# Designing a minibinder against human titin

Target, human titin: MHHHHHHSSKTTLAARILTKPRSMTVYEGESARFSCDTDGEPVPTVTWLRKGQVLSTSARHQVTTTKYKSTFEISSVQASDEGNYSVVVENSEGKQEAEFTLTIQK

Starting binder: QERRRREQERRFLQNQIDQFEEMVAIMPRIIREEAREEAGDGPEFERLYEEGMRRFRERFAIRYREYLEARRRLAAQ

Co-folded model of the target and the binder:
Amino acid sequence: MHHHHHHSSKTTLAARILTKPRSMTVYEGESARFSCDTDGEPVPTVTWLRKGQVLSTSARHQVTTTKYKSTFEISSVQASDEGNYSVVVENSEGKQEAEFTLTIQK
Amino acid sequence: QERRRREQERRFLQNQIDQFEEMVAIMPRIIREEAREEAGDGPEFERLYEEGMRRFRERFAIRYREYLEARRRLAAQ
């Protein structure tokens, strides 16, 4: 016998950022890494952005997202990488965004 | 250049450690507050709180392994 409704339970949670990425200052040519702890039910999607453009895994970029954390890394940073970034965490129940900065030293 | 790479790795590892510790410090309070907001003083508070703590323990188990690895790597430097 299958019983799907013996009790009521709230199992959804709006997507949220528990710990926001910390801004970094790094030397040109080195790597910058940013991470955030995330929460939500259903498990949220995580989007890293710069100037409104989605940042995804590419030649110099690595995005790694697990159930509870997401990390964005820039390898061999260039002066043009300096500036403001954001991360968006969202699911069907909600969305949250955090901003951070990358500063490059020569 | 090896010195700079090591310094960057130390900063990243320290950030991971700090983020884990921050998360652990705030989650039980958030869980309690959410359970109270939904249940008020009603009988569902305990169930909601325990359900929230169960989810937190699952997250803790995964993130704690990452945290221990970060501490191990930092100490090895």

All structures and binding effects described here are computed predictions, not measurements.

## Helix 2 near target D39 and Y68

What does F60H do in the binder's second helix?

Result: The candidate ranks better and becomes the parent sequence. F60 has no stable target contact, whereas histidine hydrogen-bonds to target D39 and rests against target Y68. A small polar ring seems to suit both neighbors, even though binder R59 gives up its hydrogen bonds to the target backbone.

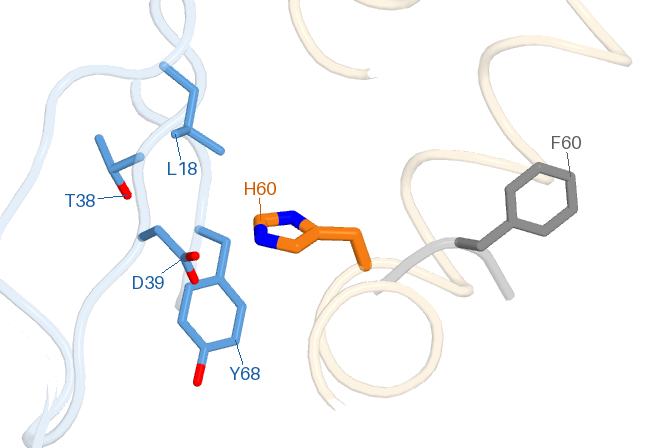
F60H near target L18, T38, D39 and Y68, with the old side chain gray, the new one orange and target residues blue. Only one of the repeated predictions is pictured each time, with dashes for its possible hydrogen bonds; the description keeps to bonds found in a majority of the models.

How does H60Y compare at the same position?

Result: Predicted affinity is far lower, so histidine stays. The binder shifts, and tyrosine keeps neither contact with target D39 and Y68. It can donate a hydrogen bond too, but its greater length may misplace the donor.

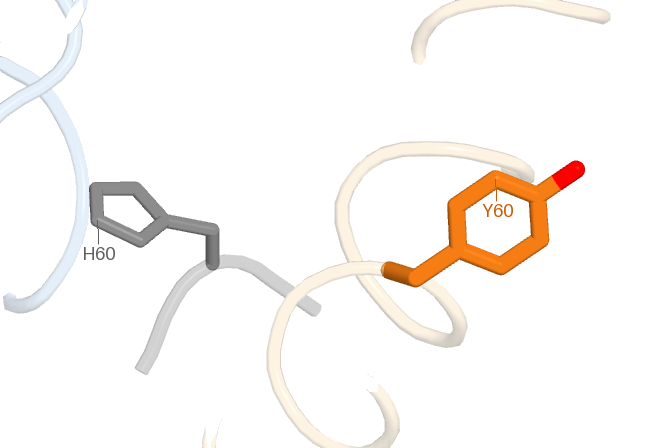
H60Y, with the old binder laid onto the new pose and no target residue close enough to draw.

## Where the two helices meet the target

What follows from Q19R in helix 1?

Result: This candidate ranks worse and is set aside. Q19 hydrogen-bonds to the backbone of target K20 and to both backbone and side chain of target S35. Arginine still reaches the backbone at target T19 and K20, but loses S35 and brings positive charge close to target R22. Both changes plausibly contribute.

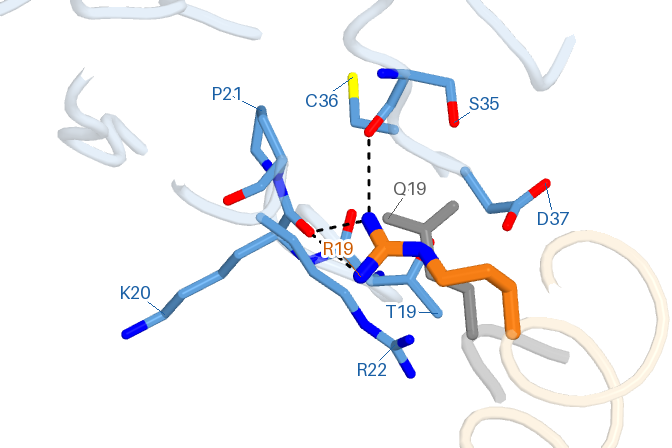
Q19R among target T19, K20, R22 and S35.

What happens with E66K in helix 2?

Result: The modelled interface deteriorates sharply, and E66 is retained. Glutamate forms a salt bridge with target K69. With lysine, no reliable binding arrangement emerges, so repulsion between the two lysines is a likely but unconfirmed cause.

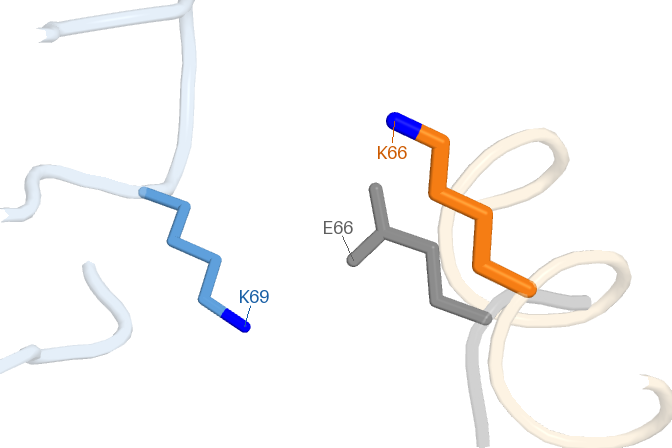
E66K beside target K69.

How does F56T fare, also in helix 2?

Result: Predicted affinity is lower, and F56 stays. Phenylalanine only grazes target L18 and D39, and threonine grazes D39 alone. Binder Q16 also loses its hydrogen bond to target S35. Such light contacts explain little, though the ring may support neighboring side chains.

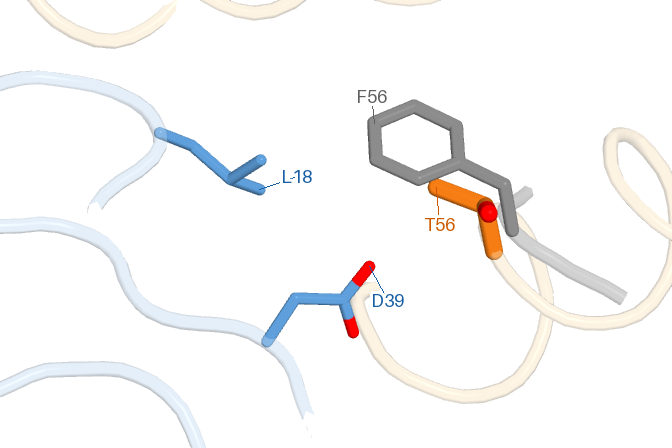
F56T near target L18 and D39.

## Along helix 1

What is the effect of Q8H?

Result: The ranking is essentially unchanged, and Q8 is kept. Glutamine lies against target E30 and hydrogen-bonds to the backbone of target S31, while histidine merely brushes target S31 and R33. The original contacts appear to contribute little.

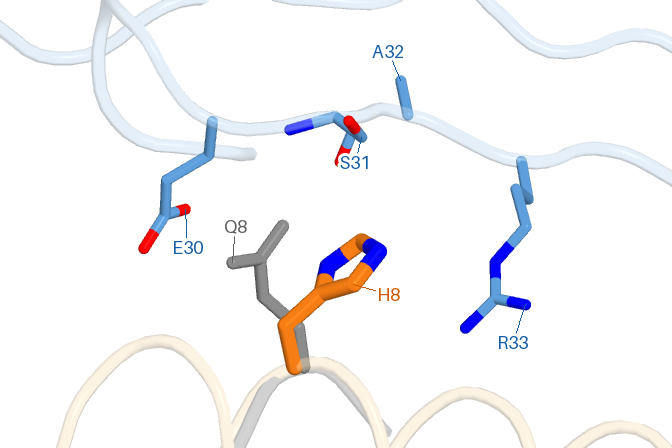
Q8H near target E30, S31 and R33.

Where does R29Q leave the design?

Result: The modelled interface improves, and F60H/R29Q becomes the parent sequence. Neither arginine nor glutamine holds a target contact here, and binder E34 loses its salt bridge with target R16. The contacts do not explain the gain.

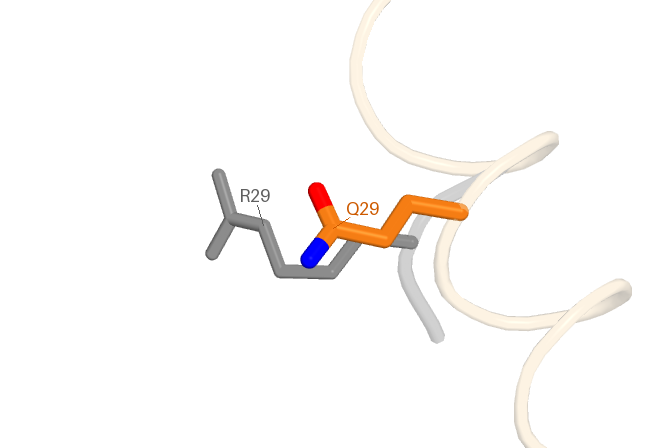
R29Q, with no target residue close enough to draw.

What does M27Y change?

Result: Predicted affinity holds about level, so M27 remains. Methionine sits against the hydrophobic target L18, whereas tyrosine finds no lasting partner. Binder F56 now presses against target L18 and D39, which may compensate.

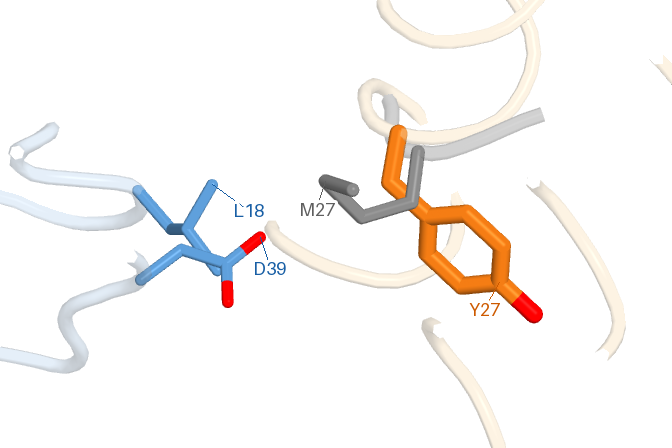
M27Y near target L18 and D39.

## Around the target's charged side chains

How does the design respond to R63F in helix 2?

Result: It ranks far worse, and R63 is kept. Arginine lies along target D37 and forms a salt bridge with it, despite the nearby positive charge of target K69. Phenylalanine contacts target Y68 and K69 instead but cannot pair with the acid. The salt bridge from binder E9 to target R33 also disappears.

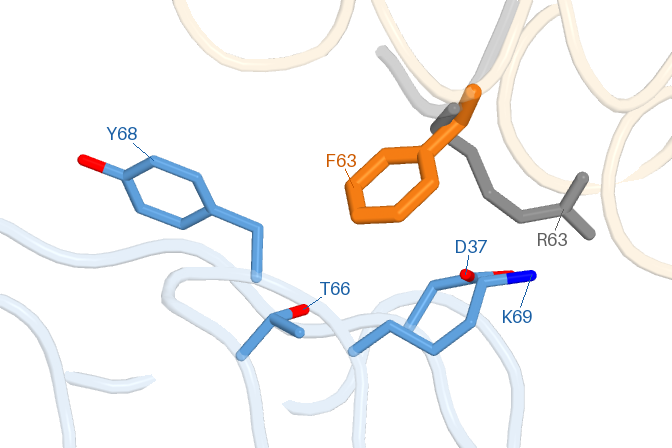
R63F among target D37, Y68 and K69.

What comes of I30D in helix 1?

Result: The modelled interface is neither better nor worse, and I30 stays. Isoleucine rests against target R16, and aspartate forms a salt bridge with it. The cost of stripping water from the charges may offset their attraction.

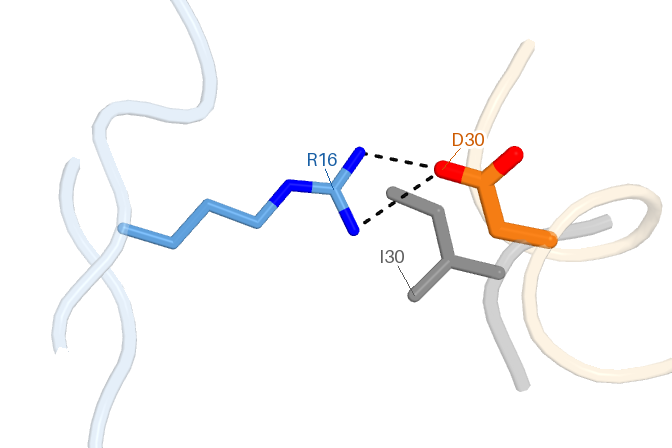
I30D beside target R16.

And what does R63L do?

Result: Predicted affinity is much lower, leaving the parent sequence unchanged. Leucine touches target K69 but abandons target D37, and binder E9 again loses target R33. Both aromatic and aliphatic replacements remove the like-charge pairing with K69 yet fare poorly, suggesting that the D37 salt bridge matters more.

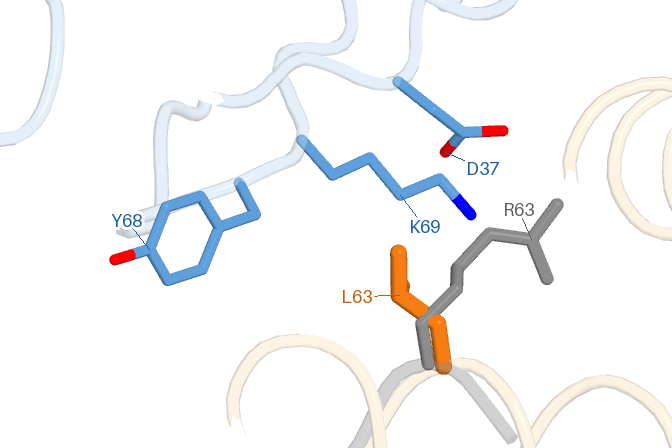
R63L near target D37, Y68 and K69.

What is the outcome of E9K in helix 1?

Result: The candidate ranks far worse and is dropped. E9 forms a salt bridge with target R33, while lysine makes no persistent contact. Binder Q16 also loses its hydrogen bond to target K69. Reversing the charge probably turns attraction to R33 into repulsion.

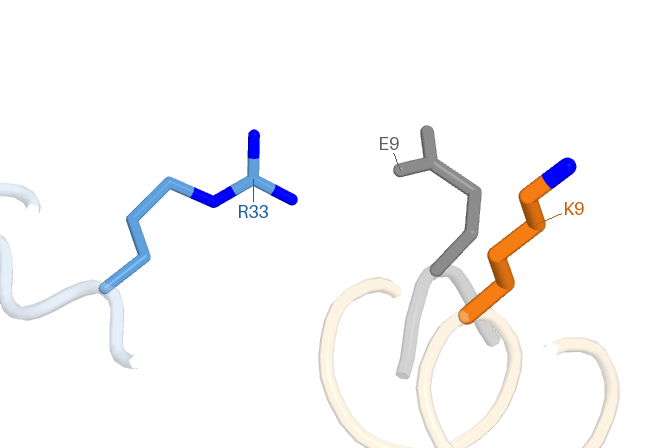
E9K beside target R33.

## Around target L18, D39 and R33

How does H60M perform in helix 2?

Result: The modelled interface deteriorates greatly, so H60 remains. Methionine holds neither the hydrogen bond to target D39 nor the contact with target Y68. Since phenylalanine and tyrosine also miss them, the site appears to favor histidine's combination of compact shape and polarity.

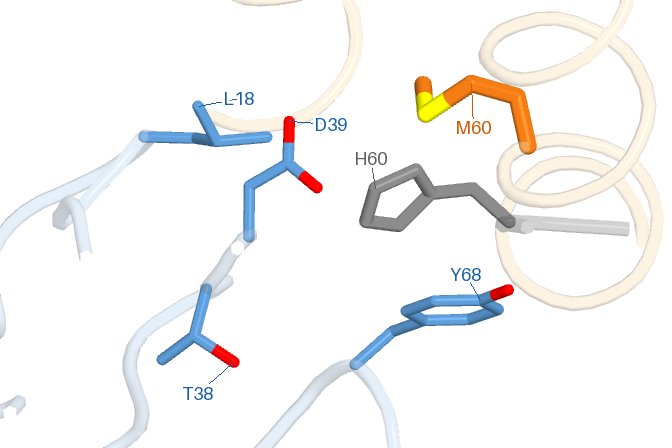
H60M near target L18, T38, D39 and Y68.

What about F56L, a turn earlier in that helix?

Result: It ranks worse, and phenylalanine is retained. Like threonine, leucine skims target D39 and loses the faint contact with target L18. Binder N15 and Q16 also lose hydrogen bonds to target R22 and K69, respectively. Hydrophobicity alone seems insufficient, so the ring's bulk or shape may matter.

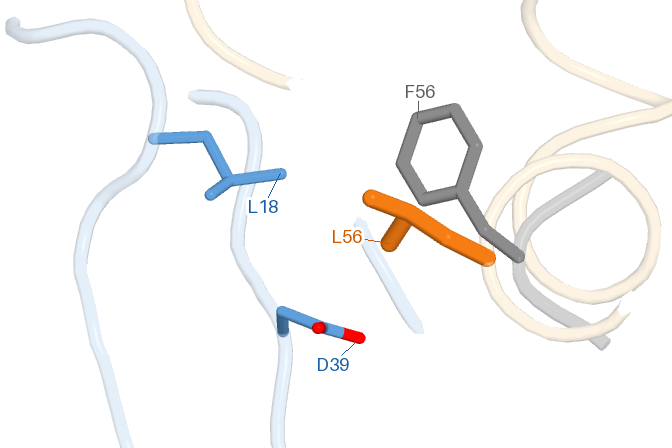
F56L near target L18 and D39.

What does E37Q do in helix 1?

Result: Predicted affinity is about the same, and E37 stays. Neither side chain engages the target consistently, so this charge seems dispensable. A new salt bridge between binder E22 and target R22 brings no evident net benefit.

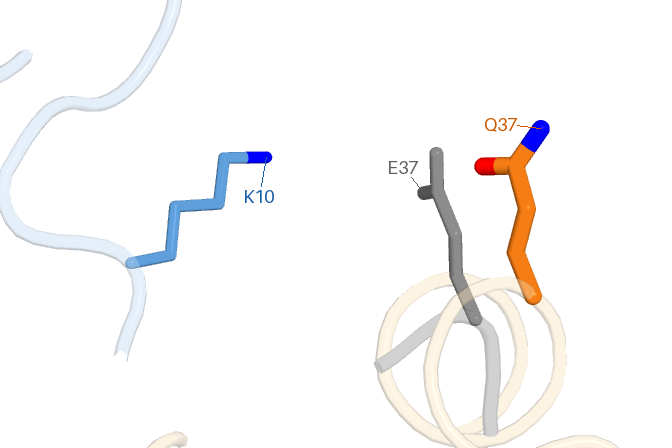
E37Q near target K10.

How does F12L affect the design?

Result: Predicted affinity is far lower, and F12 is kept. Both side chains lie against target R33, but with leucine, binder E9 loses its salt bridge to R33, and binder Q16 loses its hydrogen bonds to target S35 and K69. The aromatic ring may hold R33 in place through a cation–π interaction, which leucine cannot offer.

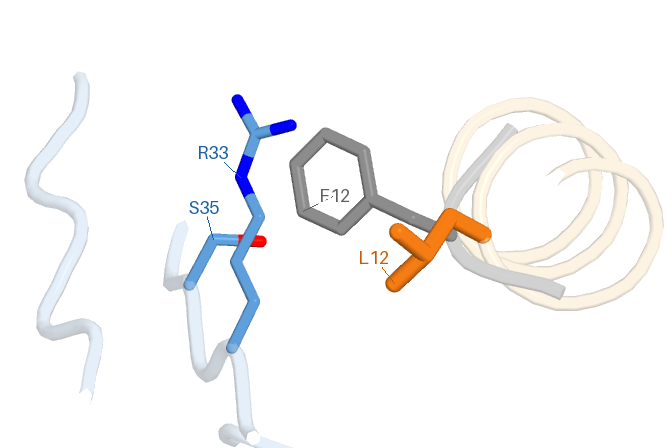
F12L near target R33 and S35.

## What titin wants from a binder

The best design overall carries F60H/R29Q and ranks far better than the start, with a confidently modelled interface.

Final binder: QERRRREQERRFLQNQIDQFEEMVAIMPQIIREEAREEAGDGPEFERLYEEGMRRFRERHAIRYREYLEARRRLAAQ

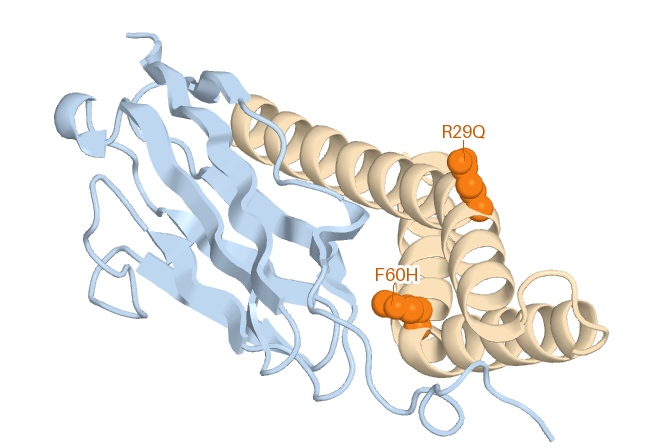
The final complex, with the target pale blue, the binder pale orange and the side chains changed by F60H/R29Q as orange spheres.

On helix 2, the predictions favor histidine at binder position 60 for target D39 and Y68, a positive side chain at 63 for target D37, and an acid at 66 for target K69. Phenylalanine is preferred at 56 despite its light contact.

On helix 1, they favor an acid at 9 and an aromatic ring at 12, both meeting target R33, and a neutral hydrogen-bonding glutamine at 19 for target K20 and S35. Glutamine is preferred to arginine at 29 for reasons that remain unclear. Binder positions 8, 27, 30 and 37 each tolerate the one replacement tried.

The predictions argue against positive charges at binder positions 9, 19 and 66, hydrophobic replacements at 63, smaller nonaromatic side chains at 12 and 56, and phenylalanine, tyrosine or methionine at 60.